# Minibinder variants against an HNH domain-containing protein

Target, an HNH domain-containing protein (possibly one domain of it): MFSVVRPPAFPKSLTTSTKDYRAADVVEALQTIFFSKCYLCERKGISDVNIEHRDPHEGDLVKKYDWDNLFYSCVRCNGIKSNIHKDILDCCQSLDVAQAIELHCPIVNNDDHKVVVKVGNLGSNHEIESTIRLLDQCFNDTNTALKGISRHTLIKQIQRYQTKLLMIKDELLDDSLILTTSEKNLRIEKLKAMCDPEFPFSAFWKWYITRDVDLSKIVGNVF

Starting binder, 64 residues: SGSFTELDKLLEFKSPNETVKEREERKAKAEKVILELMAEMAAAGSSSPAERERLKQLIMVLFD

In silico complex, binder last:
Amino acid sequence: MFSVVRPPAFPKSLTTSTKDYRAADVVEALQTIFFSKCYLCERKGISDVNIEHRDPHEGDLVKKYDWDNLFYSCVRCNGIKSNIHKDILDCCQSLDVAQAIELHCPIVNNDDHKVVVKVGNLGSNHEIESTIRLLDQCFNDTNTALKGISRHTLIKQIQRYQTKLLMIKDELLDDSLILTTSEKNLRIEKLKAMCDPEFPFSAFWKWYITRDVDLSKIVGNVF
Amino acid sequence: SGSFTELDKLLEFKSPNETVKEREERKAKAEKVILELMAEMAAAGSSSPAERERLKQLIMVLFD
């Protein structure tokens, strides 16, 4: 998960007598706020966009059209969350949700090698634990009846970026390479760019760097 | 400087059927502009929000 800032202005389609949370202005505003990423799995450039209700509305019209309750999601994660997962962290609030929840992608892409989802550096509370249960399903559920991309396809996309991180790490740590100051600094800036909230799966790269003995010293704090 | 024009060209001509060679050429051009921007920022001793955003956008091209 990644933190975002919701601007004070909100789309006009939520104020008209014919309220429409799926209107183009609502979708465009959410896409901008969430950097075109699913707010749960961080997959970017999704063609299967859903407007997700963080607090399930279950027929409550106030919740259904509440701008602060509308989030940018892929079909897979929206289906997993449904009305089952409640009391999850609000990534629009001041808590750094990336620091709250630790994520690690497996090297092997099969059903037995799970994405690790656990309590990060901010301690545990009800909302953090509820969010961990949701994200564990978002990354690890193999149910073929779910709409959207499969778990295998999701992990494959995450692993593409993990490979790029590992190549940068190898170049920084290879004792047989002599890097100029410029070449070293560019590699550090690449790692920092991977941690930017706009980058796909950014929380994974923040946690990799934070936990890696070598990269944590080279890059420093990414939170 | 002409760096803004180079950024626009690099972002604008992202073909969906890009060859391996075309991708590597686009990345090499982006890296060159990144190194120039980093040298300008180092010489200035600071950076504006606009310069940091431009640096980020150019670096993102390297991950294609």
């Amino acid at each position: 998960m990644f933190s975002v800032v919701r601007p004070p202005a909100f789309p006009k389609s939520l104020t008209t007598s014919t309220k429409d949370y799926r209107a183009a202005d609502v979708v465009e505003a959410l896409q901008t706020i969430f950097f075109s990423k699913c707010y749960l799995c961080e997959r970017k450039g999704i063609s299967d966009v859903n407007i997700e209700h963080r607090d399930p509305h279950e027929g409550d019209l106030v919740k259904k059209y509440d701008w602060d309750n509308l989030f940018y999601s892929c079909v897979r994660c929206n289906g997993i969350k449904s009305n089952i997962h409640k009391d999850i962290l609000d990534c629009c609030q001041s808590l750094d949700v990336a620091q709250a929840i630790e994520l690690h992608c497996p090297i092997v892409n099969n059903d037995d090698h799970k994405v690790v989802v656990k309590v990060g550096n901010l301690g545990s509370n009800h909302e953090i634990e509820s969010t961990i249960r949701l994200l564990d399903q978002c990354f690890n559920d193999t149910n073929t009846a779910l709409k959207g991309i499969s778990r295998h396809t999701l992990i494959k996309q995450i692993q593409r970026y993990q490979t790029k991180l590992l190549m940068i790490k190898d170049e920084l740590l290879d004792d047989s390479l002599i890097l100029t100051t410029s070449e070293k600094n560019l590699r550090i800036e690449k790692l920092k760019a991977m941690c930017d909230p706009e980058f796909p799966f950014s929380a994974f790269w923040k946690w990799y760097i934070t936990r890696d003995v070598d990269l944590s010293k080279i890059v420093g704090n990414v939170f | 400087s002409g760096s803004f024009t180079e950024l626009d060209k690099l972002l604008e001509f992202k073909s969906p059927n890009e060859t391996v060679k075309e991708r590597e050429e686009r990345k090499a051009k982006a890296e060159k502009v990144i190194l120039e921007l980093m040298a300008e920022m180092a010489a200035a001793g600071s950076s504006s929000p606009a310069e940091r955003e431009r640096l980020k956008q150019l670096i993102m091209v390297l991950f294609d």

The target site comprises helical residues from R160 to I168 and from S182 to M194, plus a loop bearing D196, E198 and F199. Binder helix 2 lies against target S182, N185 and L186, while helix 3 meets K164, I168, K190, A193, M194 and the loop.

Nothing here is measured in a lab: both the structures and the effects of the edits come from computational prediction. All edits are in the binder, and each variant is built from and compared with the best design so far, called the template.

## 1. M38V + D64A

M38V + D64A is computed to be strongly unfavorable. In the template, M38 rests against target N185 and L186, and the terminal D64 has a backbone hydrogen bond with target K164. Valine may be too short to replace methionine, but the variant cannot be placed reliably, so its contacts are unknown.

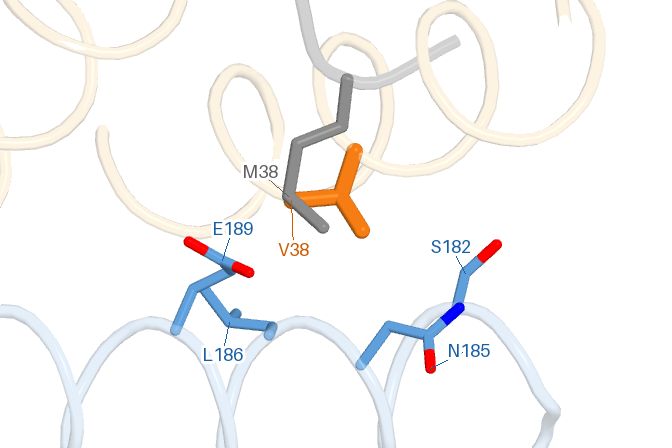
M38V, with the old side chain in gray, the new one in orange, and target S182, N185, L186 and E189 in blue. Throughout, dashed lines are the polar contacts of just the one model drawn; a bond that most other predictions lack is treated as absent in the text.

## 2. K9A + L35Y

K9A + L35Y is predicted to boost binding and becomes the template. On helix 2, Y35 keeps leucine's packing against target S182 and L186 and extends it to E183. Position 9, on helix 1, has no lasting target contact either way. The broader aromatic ring is the likelier cause, though neither edit is tested alone.

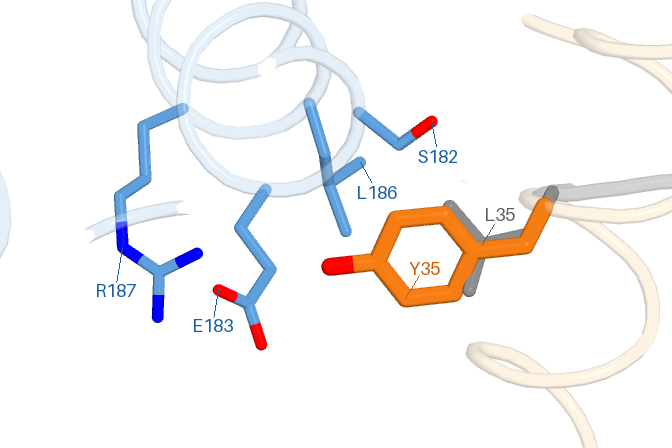
L35Y beside target S182, E183, L186 and R187.

## 3. Q57F + L62F

The predicted effect of Q57F + L62F is strongly negative. On the template's helix 3, Q57 hydrogen-bonds to target E198 and L62 lies against target K190. Phenylalanine's side chain cannot form that hydrogen bond, but with no dependable model of the new complex, either edit could be responsible.

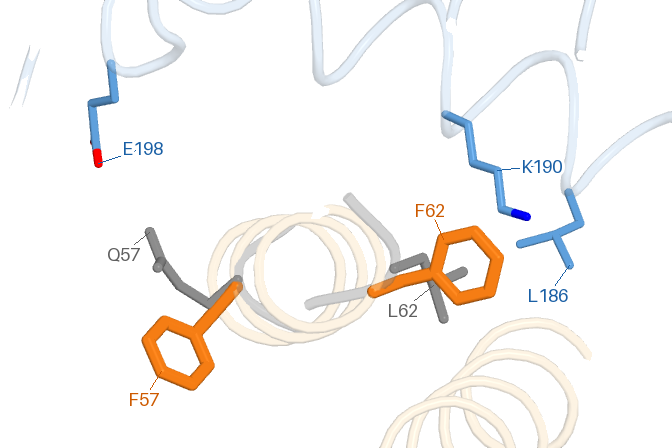
L62F and Q57F with target L186, K190 and E198.

## 4. E31D + Q57E

With E31D + Q57E, the design is predicted to bind much worse, and its placement is uncertain. Aspartate shortens a side chain that leans on target L186. Glutamate at 57 puts a negative charge where glutamine hydrogen-bonds to the acidic target E198, so repulsion plausibly contributes.

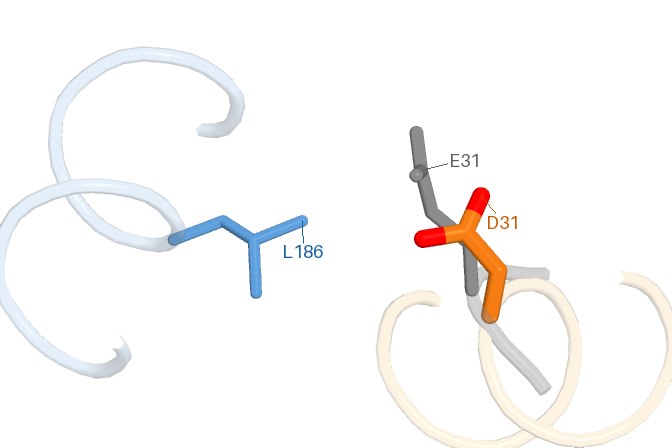
E31D next to target L186.

## 5. M38E + D64L

M38E + D64L is predicted to diminish binding sharply, leaving no trustworthy arrangement to inspect. In this template D64 only grazes target R160 and K164, whereas M38 covers target N185 and L186. A carboxylate is probably a poor substitute for methionine beside that leucine, although the terminal edit may also matter.

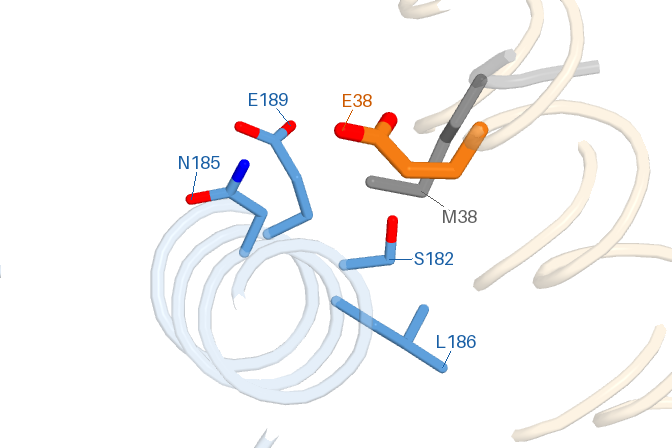
M38E among target S182, N185, L186 and E189.

## 6. E53H + L62Y

E53H + L62Y is computed to be highly unfavorable. H53 removes a like charge near target E198, and Y62 adds a hydrogen bond to target K190 while still packing there. Both look helpful, but binder K56 loses its salt bridge to E198. That loss may contribute, though the contacts do not clearly explain so large a drop.

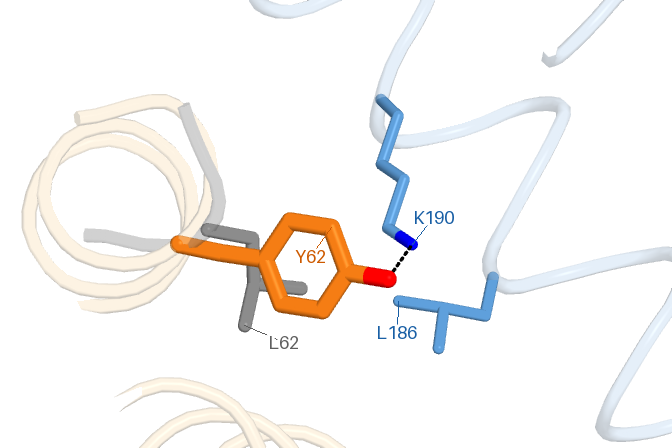
L62Y with target L186 and K190.

## 7. K29E + R52Q + D64E

The predicted effect of K29E + R52Q + D64E is about neutral, and the template stays. Q52 gives up arginine's salt bridge to target E189, position 29 remains off the interface, and E64 brushes target R160 and K164 as aspartate does. The bridge seems dispensable, unless the other edits offset its loss.

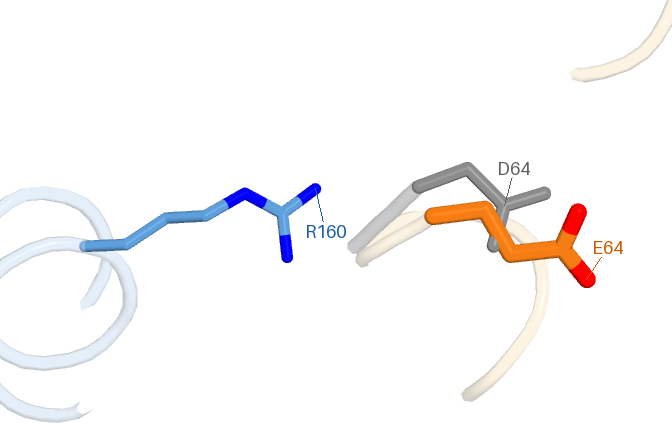
D64E near target R160.

## 8. Y35R + R52Q

Y35R + R52Q is predicted to bind worse. R35 retains tyrosine's packing partners and hydrogen-bonds to target S182, while Q52 again drops the bridge to target E189. Elsewhere, target K190 gains a salt bridge with binder E31 but loses its packing with L62. Since R52Q also appears in neutral variant 7, losing the aromatic ring is the more likely cost.

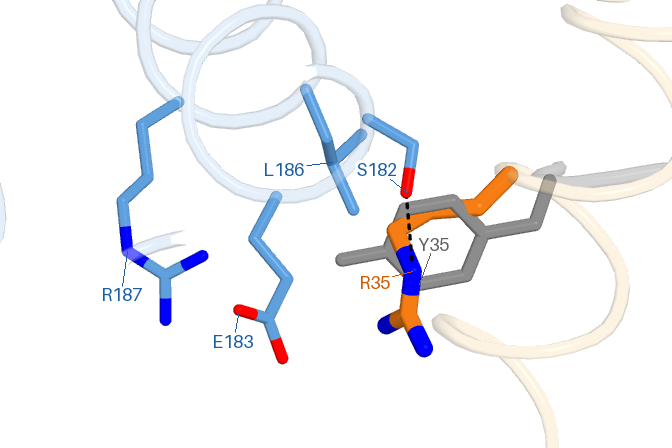
Y35R beside target S182, E183, L186 and R187.

## 9. I34A + M60F

I34A + M60F is computed to be favorable, and both edits join the template. M60 contacts target D196 and F199, and F60 reaches A193 and E198 as well. Position 34 only skims target L186 before and after. The rigid ring probably fills the space between target helix and loop more fully, though I34A may share the credit.

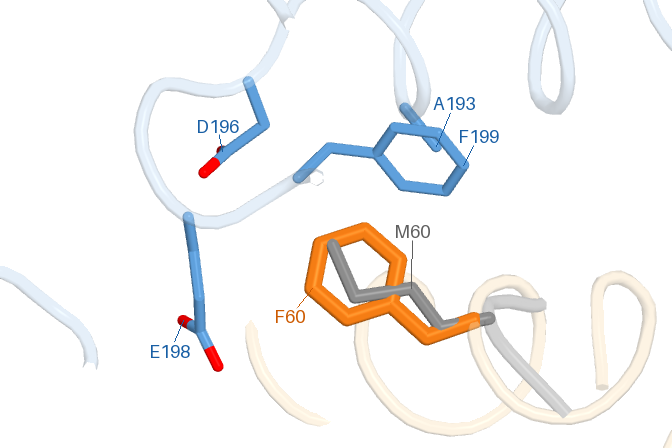
M60F against target A193, D196, E198 and F199.

## 10. E31M + I59V + F63V

For E31M + I59V + F63V, the predicted effect is strongly negative. M31 loosens its contact with target L186, V59 no longer reaches target L186 or E189, and V63 stops packing against target K164 and I168. A backbone hydrogen bond to target R160 also goes, while D64 gains a hydrogen bond to target Y161. The smaller valines appear to leave the interface underfilled.

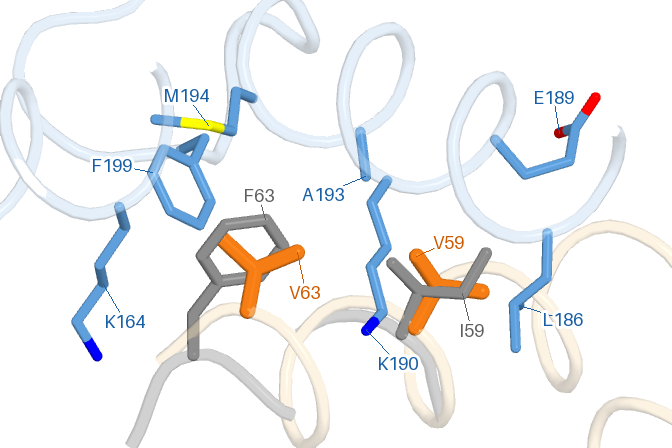
F63V and I59V with target K164, L186, E189, K190, A193, M194 and F199.

## 11. E53F + I59L + D64P

E53F + I59L + D64P is predicted to bind far worse, with no reliable docked structure. In the template, I59 fits among target L186, E189, K190 and A193. Leucine's different branching may spoil that fit, proline may distort the terminus, or F53 may be ill-suited near the charged target E198.

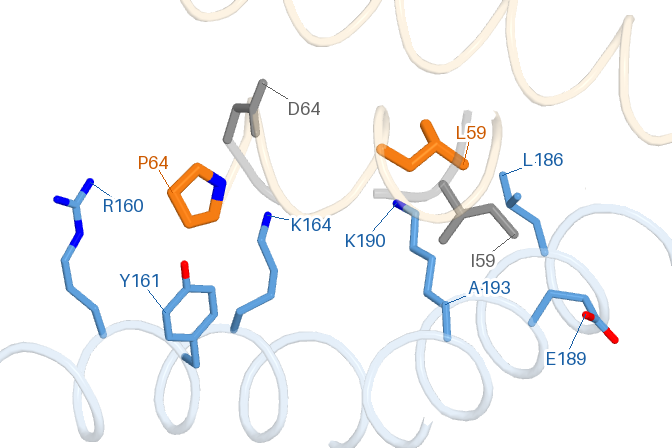
I59L and D64P with target residues including R160, K164, L186 and K190.

## 12. L55N + F60Y

L55N + F60Y is predicted to diminish binding greatly, and the new contacts cannot be determined. The template's L55 lightly touches target E189, while F60 nestles against the target loop. An added hydroxyl may not fit there, and asparagine, a poor helix former, may weaken helix 3.

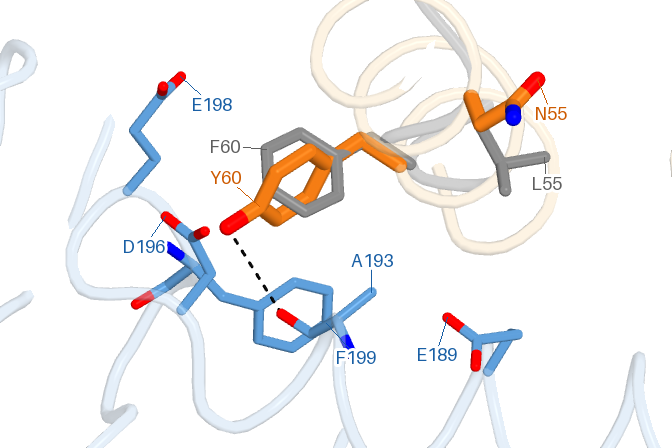
F60Y and L55N with target E189, A193, D196, E198 and F199.

## 13. M38W + F60L + F63Y

M38W + F60L + F63Y is computed to be very unfavorable. All are packing positions: tryptophan adds bulk where methionine meets target L186, leucine removes the ring at the target loop, and tyrosine adds polarity where F63 meets target I168, M194 and F199. No credible binding geometry emerges to tell these possible causes apart.

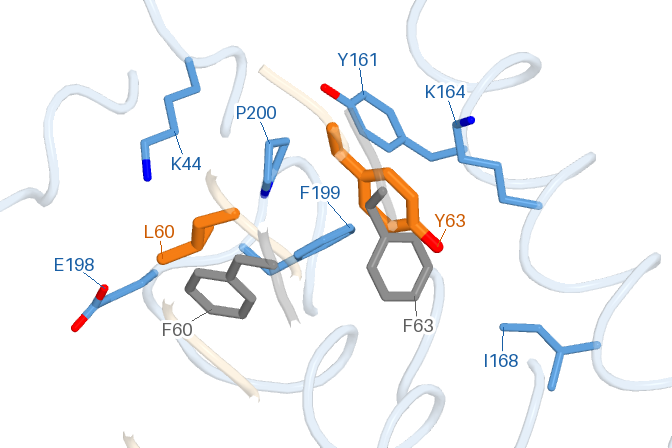
F63Y and F60L with target residues including Y161, K164, I168 and F199.

## 14. T5I + E6A

T5I + E6A is predicted to leave binding essentially unchanged and is not carried forward. Both positions lie on helix 1 and make no consistent target contact before or after, which fits the result.

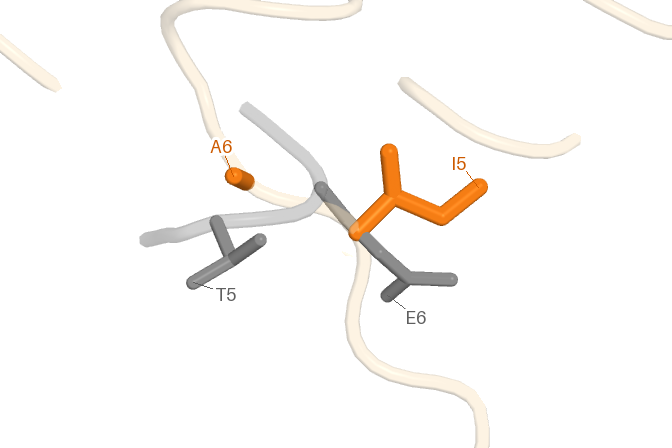
T5I and E6A, with the old binder overlaid on the new pose and no target residue close enough to draw.

## 15. L7I + E51Q + D64E

The predicted effect of L7I + E51Q + D64E is positive, making this variant the template. Positions 7 and 51 stay off the interface, E64 still only grazes target R160 and K164, and F63 loses its backbone hydrogen bond to R160. These contacts do not explain the gain, and D64E also occurs in neutral variant 7.

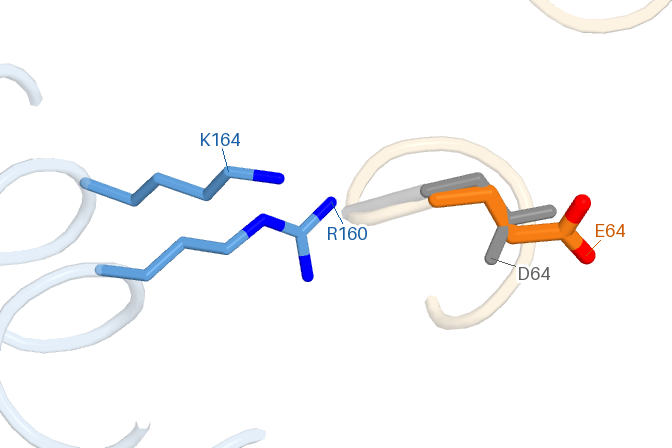
D64E near target R160 and K164.

## 16. K29E + S48T

K29E + S48T is computed to be roughly neutral, so the template is kept. Neither position 29 on helix 2 nor position 48 in a loop steadily engages the target, which may be why even a charge reversal is tolerated.

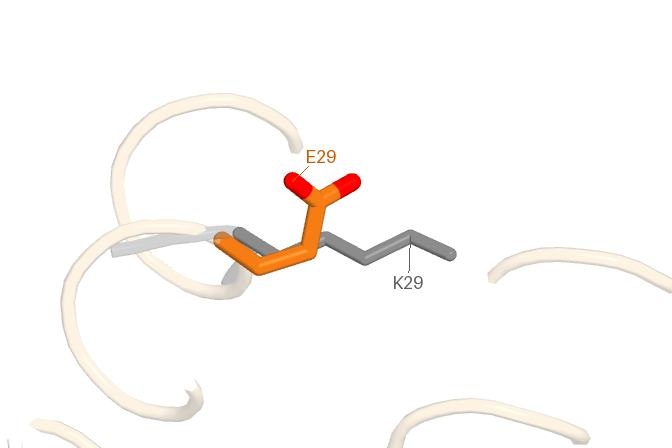
K29E, with no target residue near enough to show.

## 17. L55V + I59E

L55V + I59E is predicted to bind much worse and cannot be positioned with confidence. In this template L55 rests on target E189, and I59 sits among target L186, E189, K190 and A193. Glutamate would probably bury a charge beside the acidic E189, and the shorter V55 may add to the cost.

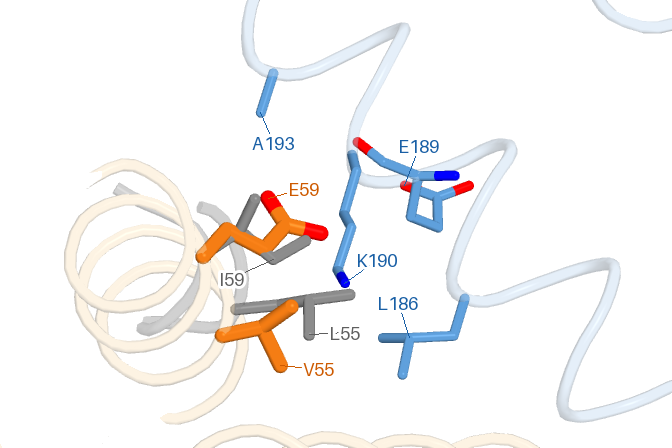
I59E and L55V with target L186, E189, K190 and A193.

## 18. K56Y + F60L

K56Y + F60L is predicted to diminish binding. Y56 lies against target A193, D196 and E198 but forfeits lysine's salt bridges to the acidic pair, and L60 keeps only target F199. Binder Q57 also loses its hydrogen bond to E198, and I59 its contact with target L186. The new packing apparently cannot replace the lost charge pairing and ring contacts.

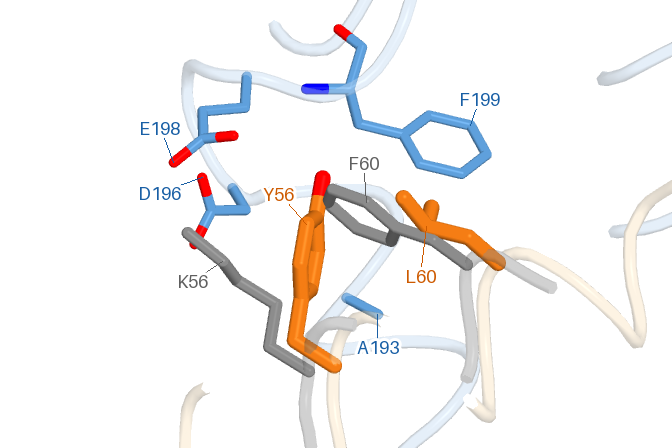
K56Y and F60L against target A193, D196, E198 and F199.

## The final design and what the target wants

The best design is variant 15, which carries L7I + K9A + I34A + L35Y + E51Q + M60F + D64E. It is predicted to bind far better than the starting binder, with a confidently modelled interface.

Final sequence: SGSFTEIDALLEFKSPNETVKEREERKAKAEKVAYELMAEMAAAGSSSPAQRERLKQLIFVLFE

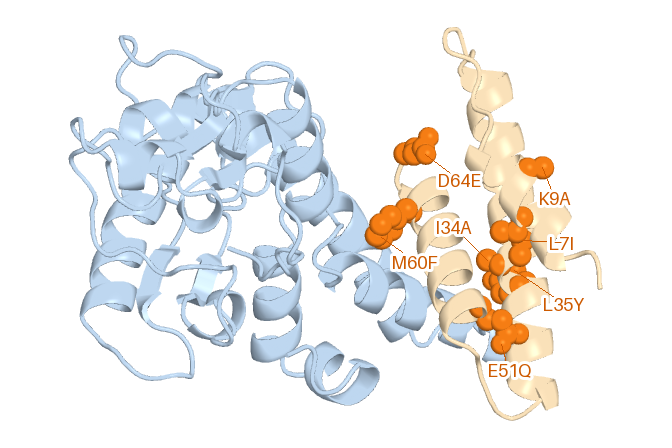
The final complex, with the target in pale blue, the binder in pale orange, and side chains that differ from the start as orange spheres.

The predictions favor a hydrophobic face on binder helix 3: isoleucine at 59 against target L186, K190 and A193, phenylalanine at 60 against the loop, and phenylalanine at 63 among target I168, M194 and F199. On helix 2, they favor tyrosine at 35 and methionine at 38 around target L186. The acidic target loop appears best matched by a positive side chain at 56 and a hydrogen-bond donor at 57.

They disfavor variants that shrink 59 or 63, introduce acids at 38, 57 or 59, put an aromatic ring at 62, or swap either interface phenylalanine for tyrosine. The edits tried on helix 1 and at 29 and 48 are tolerated. Because every variant combines edits, these single-position preferences remain inferences.